# Side-chain swaps in an antibody Fv against a streptococcal phage protein

The target was a phage protein from Streptococcus, or possibly one domain of it.

Target sequence: MRFADRVDLVAVTKERYDPDLGEYVGKDEQSLRVPAYVMDMSLDRQKLVYGEFKKDTKTVFLKRKPSFVFSKILYKGKPYKVTAEKQSDTVFYLEGDDSLG

Starting Fv (heavy chain H: and light chain L:, each numbered sequentially): VH: DVQLQESGPSLVKPSQTLSLTCSVTGDTEDYDPWSWIRKFPGNRLEYMGFVHGKDFTMYNPSLKSRISITRDTSKNQYYLDLNSVTTEDTATYYCANLKDDYWGQGTLVTVSA VL: DIVLTQSPATLSVTPGNSVSLSCRASQSVGSNLHWYQQKSHESPRLLIKYASERVSGIPSRFSGSGSGTDFTLSINSVETEDFGMYFCQQEKQFPLTFGGGTKLEIK

Predicted starting complex, target first:
């Protein structure tokens, strides 16, 4: 297990609803690129974590405890949703974000 | 200048719990992963599991609920507990940090009546 | 589990000759495959990480190649200290798995 991967921790803040547009605006994104170890989830692990098989799932291990709160992770340019269930300060379960970001 | 040393019994009876300690000296990172790996007679290696950070663990499904890996940060020690052993658990047991390729010397544990 | 199949199981070689050791994965591991050496009565030692990256301090006669499912460890001009066991290991998916090993012995 080596922290040779790099991931971007992304925080999305200051989102406000604009009633004139009927959508949320003012979205800020801040990111920090950190060393990580990223592995694929086995089918057994996917079933345990998600209750079903998923197309693109990862477990990410951060080298250090992150310095800010984040809501998503970019790995090799692809966005991943972080599972809401907390695993630890440095370990996160990821699911590929099929939405166009 | 990180050193790992396994300690514990060399002989365990079937159905008992195999308990090993890994003592670590030298400079380590707070979130280093610490692994247990065993080598069976015939040179087959099995990755048993690890502990990472405070208390996050992953265990090889082949060991199911028989395995527990814990740490004591005040003593800089990591522990392996393997329940309900059989003669098939006879192996040389290693503690390791695979991040930086640190291994203990290995300890042979024989499970015999 | 990802099964790593190493071949040959035993490789007899005269010192000074060159050899290649094979590791094949049951599914793609990308480049997340490592090579270890283990001599008698010693702990494993990492030789090559990420298929082809030689670890600092490992002699240049060791090299690795491959990606996906087919990987090779090459030893150019084998020396007497090179005899022992060689294992491949993948870190793409948990559990981490090792190959069955290749024993390199003197001919």
């Amino acid at each position: 297990m080596r922290f040779a991967d790099r991931v971007d921790l992304v925080a999305v803040t200051k989102e406000r609803y604009d009633p004139d547009l009927g959508e949320y605006v003012g979205k800020d994104e801040q990111s920090l690129r950190v060393p990580a170890y990223v592995m694929d989830m086995s089918l057994d692990r996917q079933k345990l974590v998600y209750g079903e098989f998923k197309k693109d799932t990862k477990t990410v291990f951060l080298k250090r405890k992150p310095s800010f709160v984040f809501s998503k992770i970019l790995y090799k340019g692809k966005p991943y949703k972080v599972t809401a269930e907390k695993q630890s300060d440095t370990v996160f379960y990821l699911e590929g974000d099929d939405s166009l970001g | 200048d990180v050193q790992l040393q396994e300690s514990g019994p060399s002989l365990v009876k079937p159905s008992q719990t195999l308990s090993l300690t890994c003592s670590v000296t030298g400079d380590t990172e707070d979130y280093d992963p610490w692994s247990w790996i065993r080598k069976f007679p015939g040179n087959r290696l099995e990755y048993m599991g690890f502990v990472h950070g405070k208390d996050f663990t992953m265990y090889n499904p082949s060991l199911k609920s028989r395995i527990s890996i814990t740490r004591d940060t005040s003593k800089n020690q990591y522990y392996l507990d393997l329940n309900s052993v059989t003669t098939e658990d006879t192996a040389t047991y290693y503690c390791a940090n695979l991040k930086d390729d640190y291994w203990g010397q290995g300890t042979l544990v024989t499970v015999s009546a | 589990d990802i099964v790593l199949t190493q071949s040959p199981a035993t490789l007899s070689v005269t010192p000074g000759n060159s050899v290649s050791l094979s590791c094949r994965a049951s599914q793609s591991v990308g480049s997340n495959l490592h090579w270890y050496q283990q001599k008698s009565h010693e702990s494993p030692r990492l030789l090559i990480k990420y298929a082809s990256e030689r670890v600092s301090g490992i002699p240049s006669r060791f090299s690795g190649s491959g990606s996906g499912t087919d990987f090779t460890l090459s030893i150019n001009s084998v020396e007497t200290e090179d005899f022992g066991m060689y294992f491949c290991q993948q870190e793409k998916q948990f559990p981490l798995t090792f190959g069955g090993g290749t024993k390199l012995e003197i001919k």

All structures and effects on binding came from a prediction model, and none was measured.

## Trial 1: L:Y50F

Swapping L:Tyr50 in CDR-L2 for phenylalanine was predicted to be neutral. Both rings lay against the target's Arg2 and Ala4, so the hydroxyl apparently added little. The starting Fv remained the parent sequence.

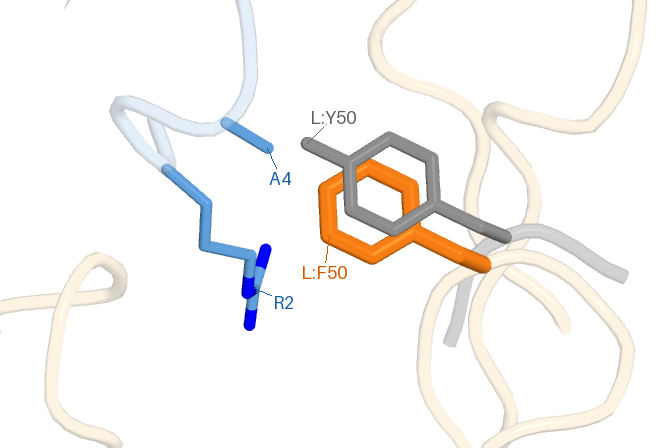
L:Y50F beside target Arg2 and Ala4, with the old side chain in gray, the new one in orange and target residues in blue. In every panel, a dashed line is a polar contact in that particular model; the discussion ignores those that don't recur across predictions.

## Trial 2: H:F50V

Predicted affinity was essentially unchanged by H:F50V in CDR-H2. Phenylalanine had touched the target's Met1 and Phe61, whereas the smaller valine reached only Met1. Meanwhile, L:Glu91 gained a hydrogen bond to the backbone of target Arg2, which may have offset the loss. The swap was not kept.

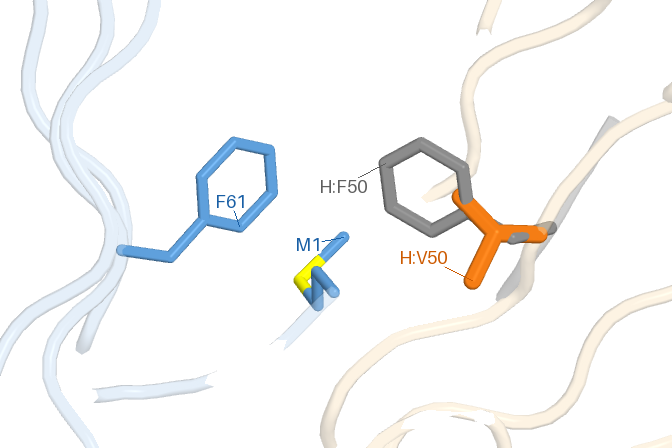
H:F50V with target Met1 and Phe61.

## Trial 3: H:F56V

The CDR-H2 swap H:F56V was predicted to weaken binding, and was dropped. H:Phe56 had rested on the target's Phe61, Gln87 and Val91, a largely nonpolar patch. Valine may have been too short to cover it, but the variant could not be placed reliably, so its contacts were unknown.

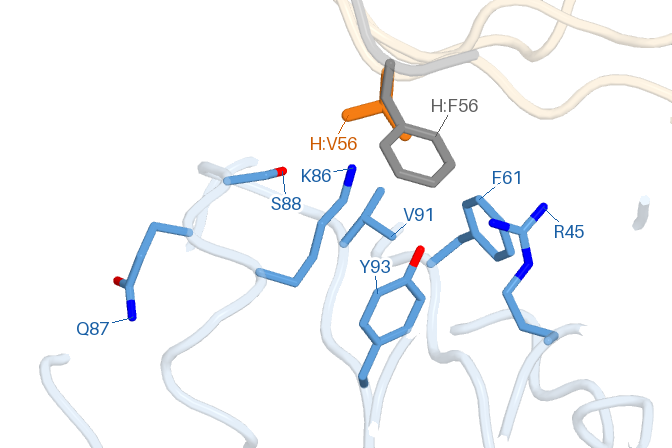
H:F56V near target Phe61, Gln87 and Val91.

## Trial 4: H:P33N

With H:P33N in CDR-H1, the design ranked worse, and proline stayed. Its ring had sat against the target's Met1. A polar amide is a poor partner for methionine, though this explanation remained tentative because the modelled complex was uncertain.

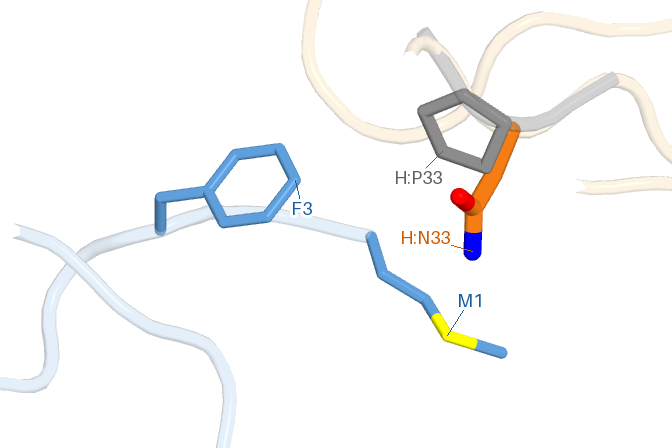
H:P33N with target Met1 and Phe3.

## Trial 5: H:F56L

Predicted affinity was much lower with H:F56L, which was discarded. No dependable binding mode emerged to show what became of the contacts with target Phe61, Gln87 and Val91. Since leucine and valine are both hydrophobic, this patch probably needed the flat aromatic ring itself. Why leucine fared worse than valine was unclear.

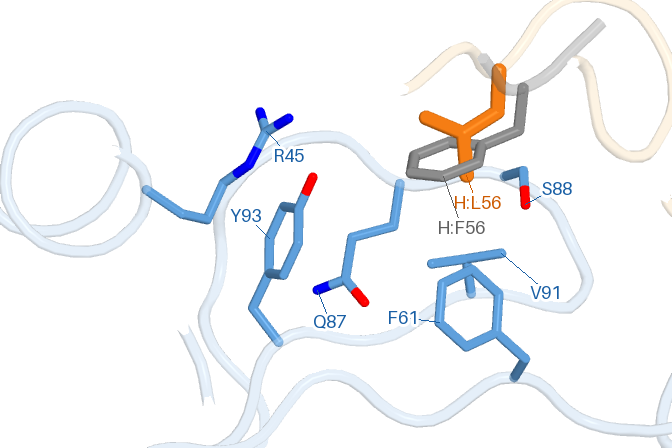
H:F56L near target Phe61, Gln87 and Val91.

## Trial 6: L:F94M

L:F94M in CDR-L3 made no appreciable difference to predicted binding. Methionine took over the ring's contact with the target's Met39, and L:Tyr50 picked up a hydrogen bond to the backbone of target Arg2. A flexible nonpolar chain seemed to serve as well as a ring here. The parent sequence kept phenylalanine.

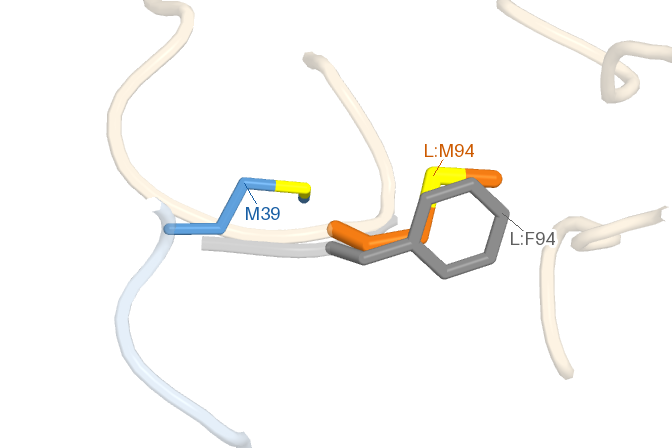
L:F94M against target Met39.

## Trial 7: L:K92T

The design carrying L:K92T, also in CDR-L3, ranked level with the parent sequence and did not replace it. Lysine had packed against the target's Asp40 and formed a salt bridge with it. Threonine lost both interactions but preserved the hydrogen bond between the two backbones, suggesting that the charge pair was dispensable.

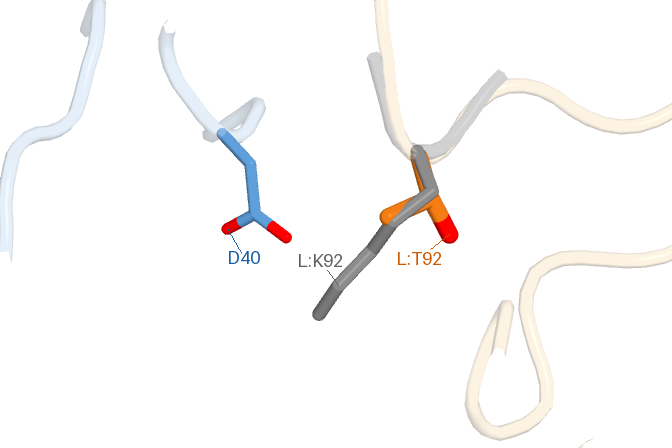
L:K92T next to target Asp40.

## Trial 8: H:K99I

In CDR-H3, H:K99I was predicted to be strongly deleterious, and was rejected. H:Lys99 had leaned on the target's Phe3 and made a main-chain hydrogen bond with Met1. Isoleucine branches close to the backbone and might have disturbed this arrangement, but its modelled position was too uncertain to tell.

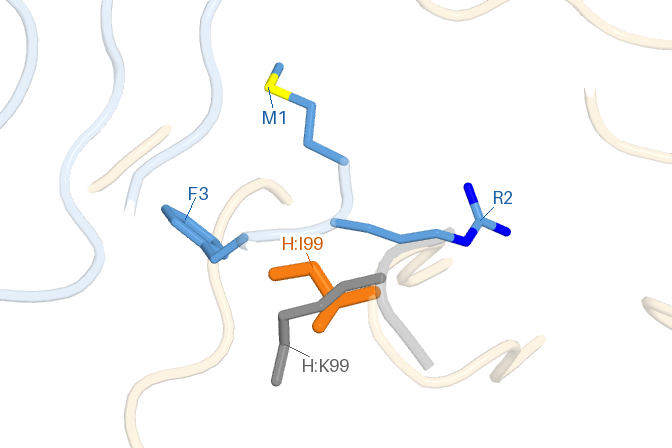
H:K99I beside target Met1, Arg2 and Phe3.

## Trial 9: L:E91G

Replacing L:Glu91 in CDR-L3 with glycine left predicted affinity about where it was. Glutamate had formed a salt bridge with the target's Arg2, hydrogen-bonded to the Met1 backbone and packed on Tyr37. Glycine retained only the hydrogen bond from its own backbone to Tyr37. Burying a charge costs energy, so the glutamate's interactions may barely have paid for themselves. The swap was not adopted.

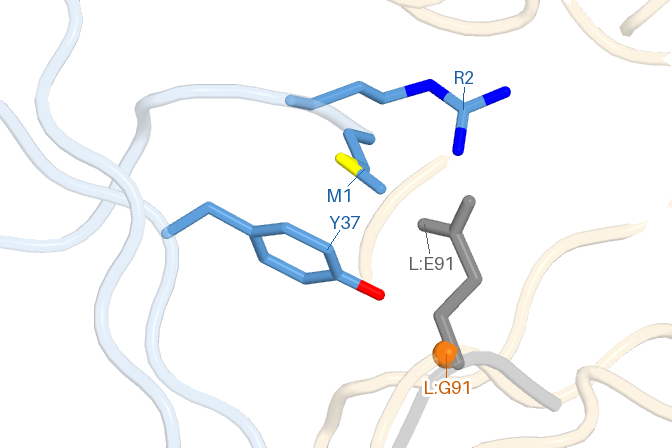
L:E91G with target Met1, Arg2 and Tyr37.

## Trial 10: H:H52Y

H:H52Y in CDR-H2 was predicted to strengthen binding. Histidine had contacted the target's Phe61 and Thr90. Tyrosine kept those contacts, extended to Phe3 and Val91, and formed hydrogen bonds with Thr90 and the Leu62 backbone. The larger ring plausibly filled this hydrophobic site better while finding partners for its polar tip. This design became the parent sequence.

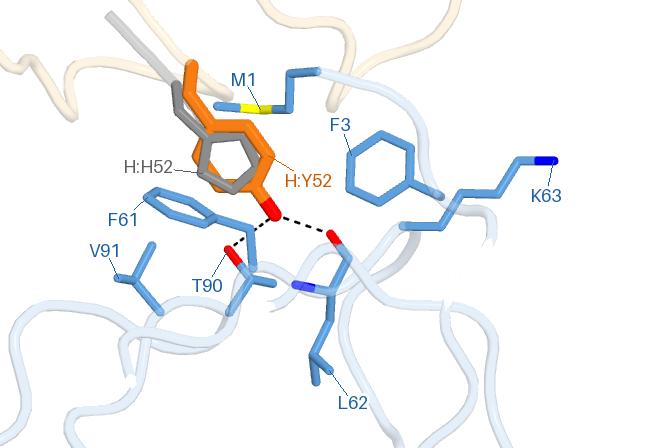
H:H52Y among target Phe3, Phe61, Leu62, Thr90 and Val91.

## Trial 11: L:E91D

Predicted affinity was higher with L:E91D, which joined H:H52Y in the parent sequence. Aspartate reproduced the glutamate's interactions with target Met1, Arg2 and Tyr37, including the salt bridge, and H:Pro33 now touched target Phe3. The contacts alone hardly explained the gain. The shorter acid may have held its charge in place with less strain or loss of flexibility.

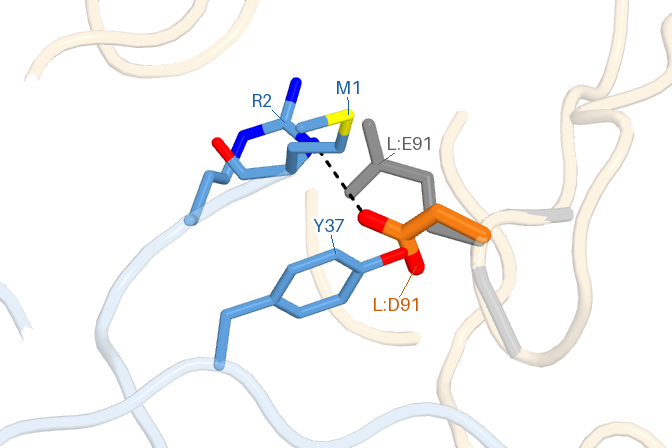
L:E91D with target Met1, Arg2 and Tyr37.

## Trial 12: H:K99D

The charge reversal H:K99D was predicted to bind far worse. In the current parent sequence, lysine simply lay against the target's Phe3. Aspartate kept that contact, touched Arg2, hydrogen-bonded to the backbones of Met1 and Phe3, and formed a salt bridge with Lys63. Elsewhere, H:Met58 reached target Met39, while L:Asp91 lost its hydrogen bond to Met1.

These mostly added contacts did not account for the outcome, a reminder that more interactions need not mean a better design. Together with the isoleucine result, it hinted that lysine's long, unbranched chain or positive charge mattered. Lysine was retained.

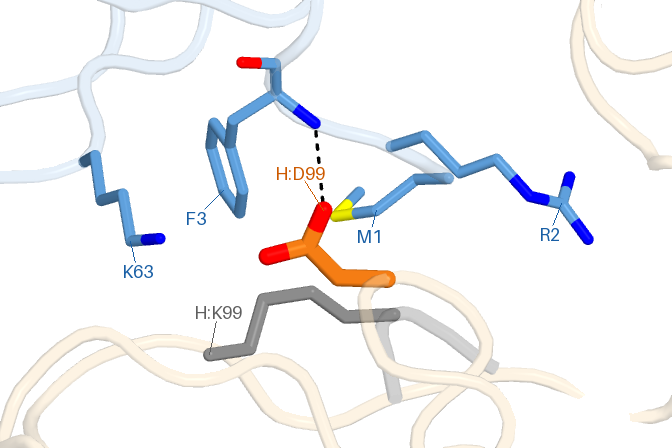
H:K99D amid target Met1, Arg2, Phe3 and Lys63.

## Trial 13: H:P33F

With H:P33F, the design ranked better and became the new parent sequence. Proline had touched the target's Met1 and Phe3, and phenylalanine reached beyond them to Tyr37 and Phe61. Other contacts appeared too: framework residue H:Tyr47 with target Met1, H:Met58 with Met39, and H:Lys99 with Arg2. Given the earlier asparagine result, the site appeared to reward nonpolar bulk, with an aromatic ring well matched to its aromatic neighbors.

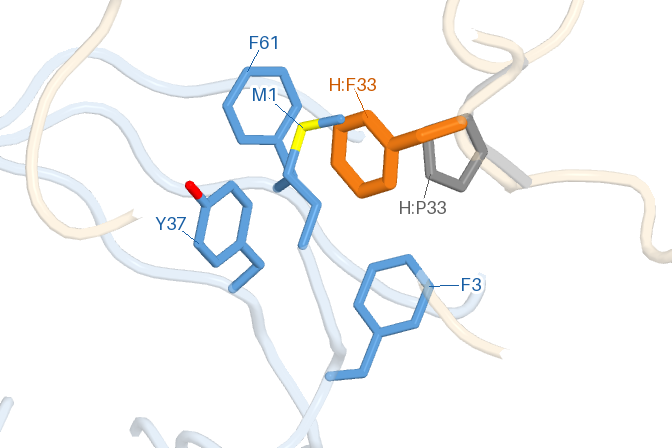
H:P33F among target Met1, Phe3, Tyr37 and Phe61.

## Trial 14: H:Y52F

Removing the hydroxyl through H:Y52F was predicted to have little effect. Phenylalanine still packed against the target's Phe3, Phe61 and Val91, but gave up all contact with Thr90 and the hydrogen bond to Leu62. H:Tyr31 also lost touch with target Lys65. Tyrosine's advantage over histidine therefore probably came mainly from its ring. Tyrosine stayed in the parent sequence.

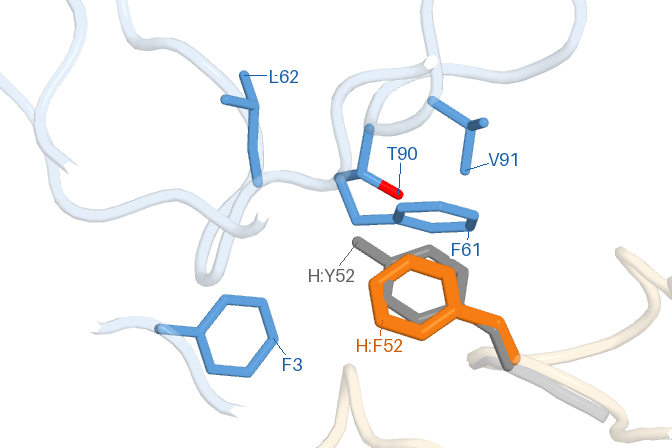
H:Y52F among target Phe3, Phe61, Leu62, Thr90 and Val91.

## Trial 15: L:D91Y

L:D91Y was predicted to be deleterious, and was not carried forward. Tyrosine still packed on the target's Met1 and Tyr37 and kept the backbone bond to Tyr37. However, it traded the Arg2 salt bridge for a hydrogen bond and lost the bond to the Met1 backbone. L:His34 and L:Tyr36 both lost their hydrogen bonds to Arg2, and H:Tyr47 left Met1. New contacts from H:Tyr31 to target Arg64 and from the H:Lys99 backbone to Arg2 evidently did not compensate.

Because glycine had been tolerated, loss of charge alone was an unlikely cause. More probably, the bulky ring crowded the network around Arg2.

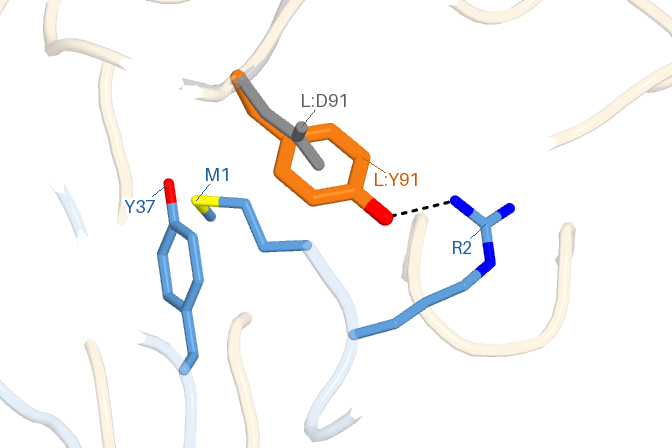
L:D91Y with target Met1, Arg2 and Tyr37.

## The resulting design

The best design combined H:H52Y, L:E91D and H:P33F. It was predicted to bind far better than the starting Fv, with a confidently modelled interface.

Final sequence: VH: DVQLQESGPSLVKPSQTLSLTCSVTGDTEDYDFWSWIRKFPGNRLEYMGFVYGKDFTMYNPSLKSRISITRDTSKNQYYLDLNSVTTEDTATYYCANLKDDYWGQGTLVTVSA VL: DIVLTQSPATLSVTPGNSVSLSCRASQSVGSNLHWYQQKSHESPRLLIKYASERVSGIPSRFSGSGSGTDFTLSINSVETEDFGMYFCQQDKQFPLTFGGGTKLEIK

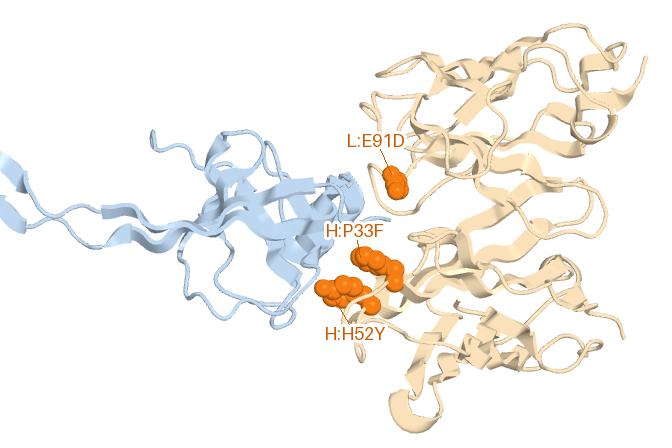
The whole final complex, with the target in pale blue, the binder in pale orange and side chains differing from the start as orange spheres.

## What the predictions favored against this target

The predictions favored aromatic coverage of the surface formed by the target's Met1, Phe3, Tyr37, Phe61 and Val91. That meant phenylalanine at H:33, tyrosine or phenylalanine at H:52, and phenylalanine at H:56. Asparagine at H:33 and valine or leucine at H:56 were the choices to avoid.

The target's Arg2 was the polar center of the interface, held by L:Asp91, L:His34, L:Tyr36 and the backbone of H:Leu98. At L:91, the short acid ranked best, glycine matched glutamate, and bulky tyrosine was unfavorable. Nearby, H:99 was best left as lysine, since isoleucine and aspartate both sharply lowered predicted affinity.

H:50, L:50, L:92 and L:94 each tolerated the one swap tried, without benefit. Overall, the predictions favored a binder that filled the hydrophobic patch with rings and met Arg2 with a compact negative charge, without crowding it.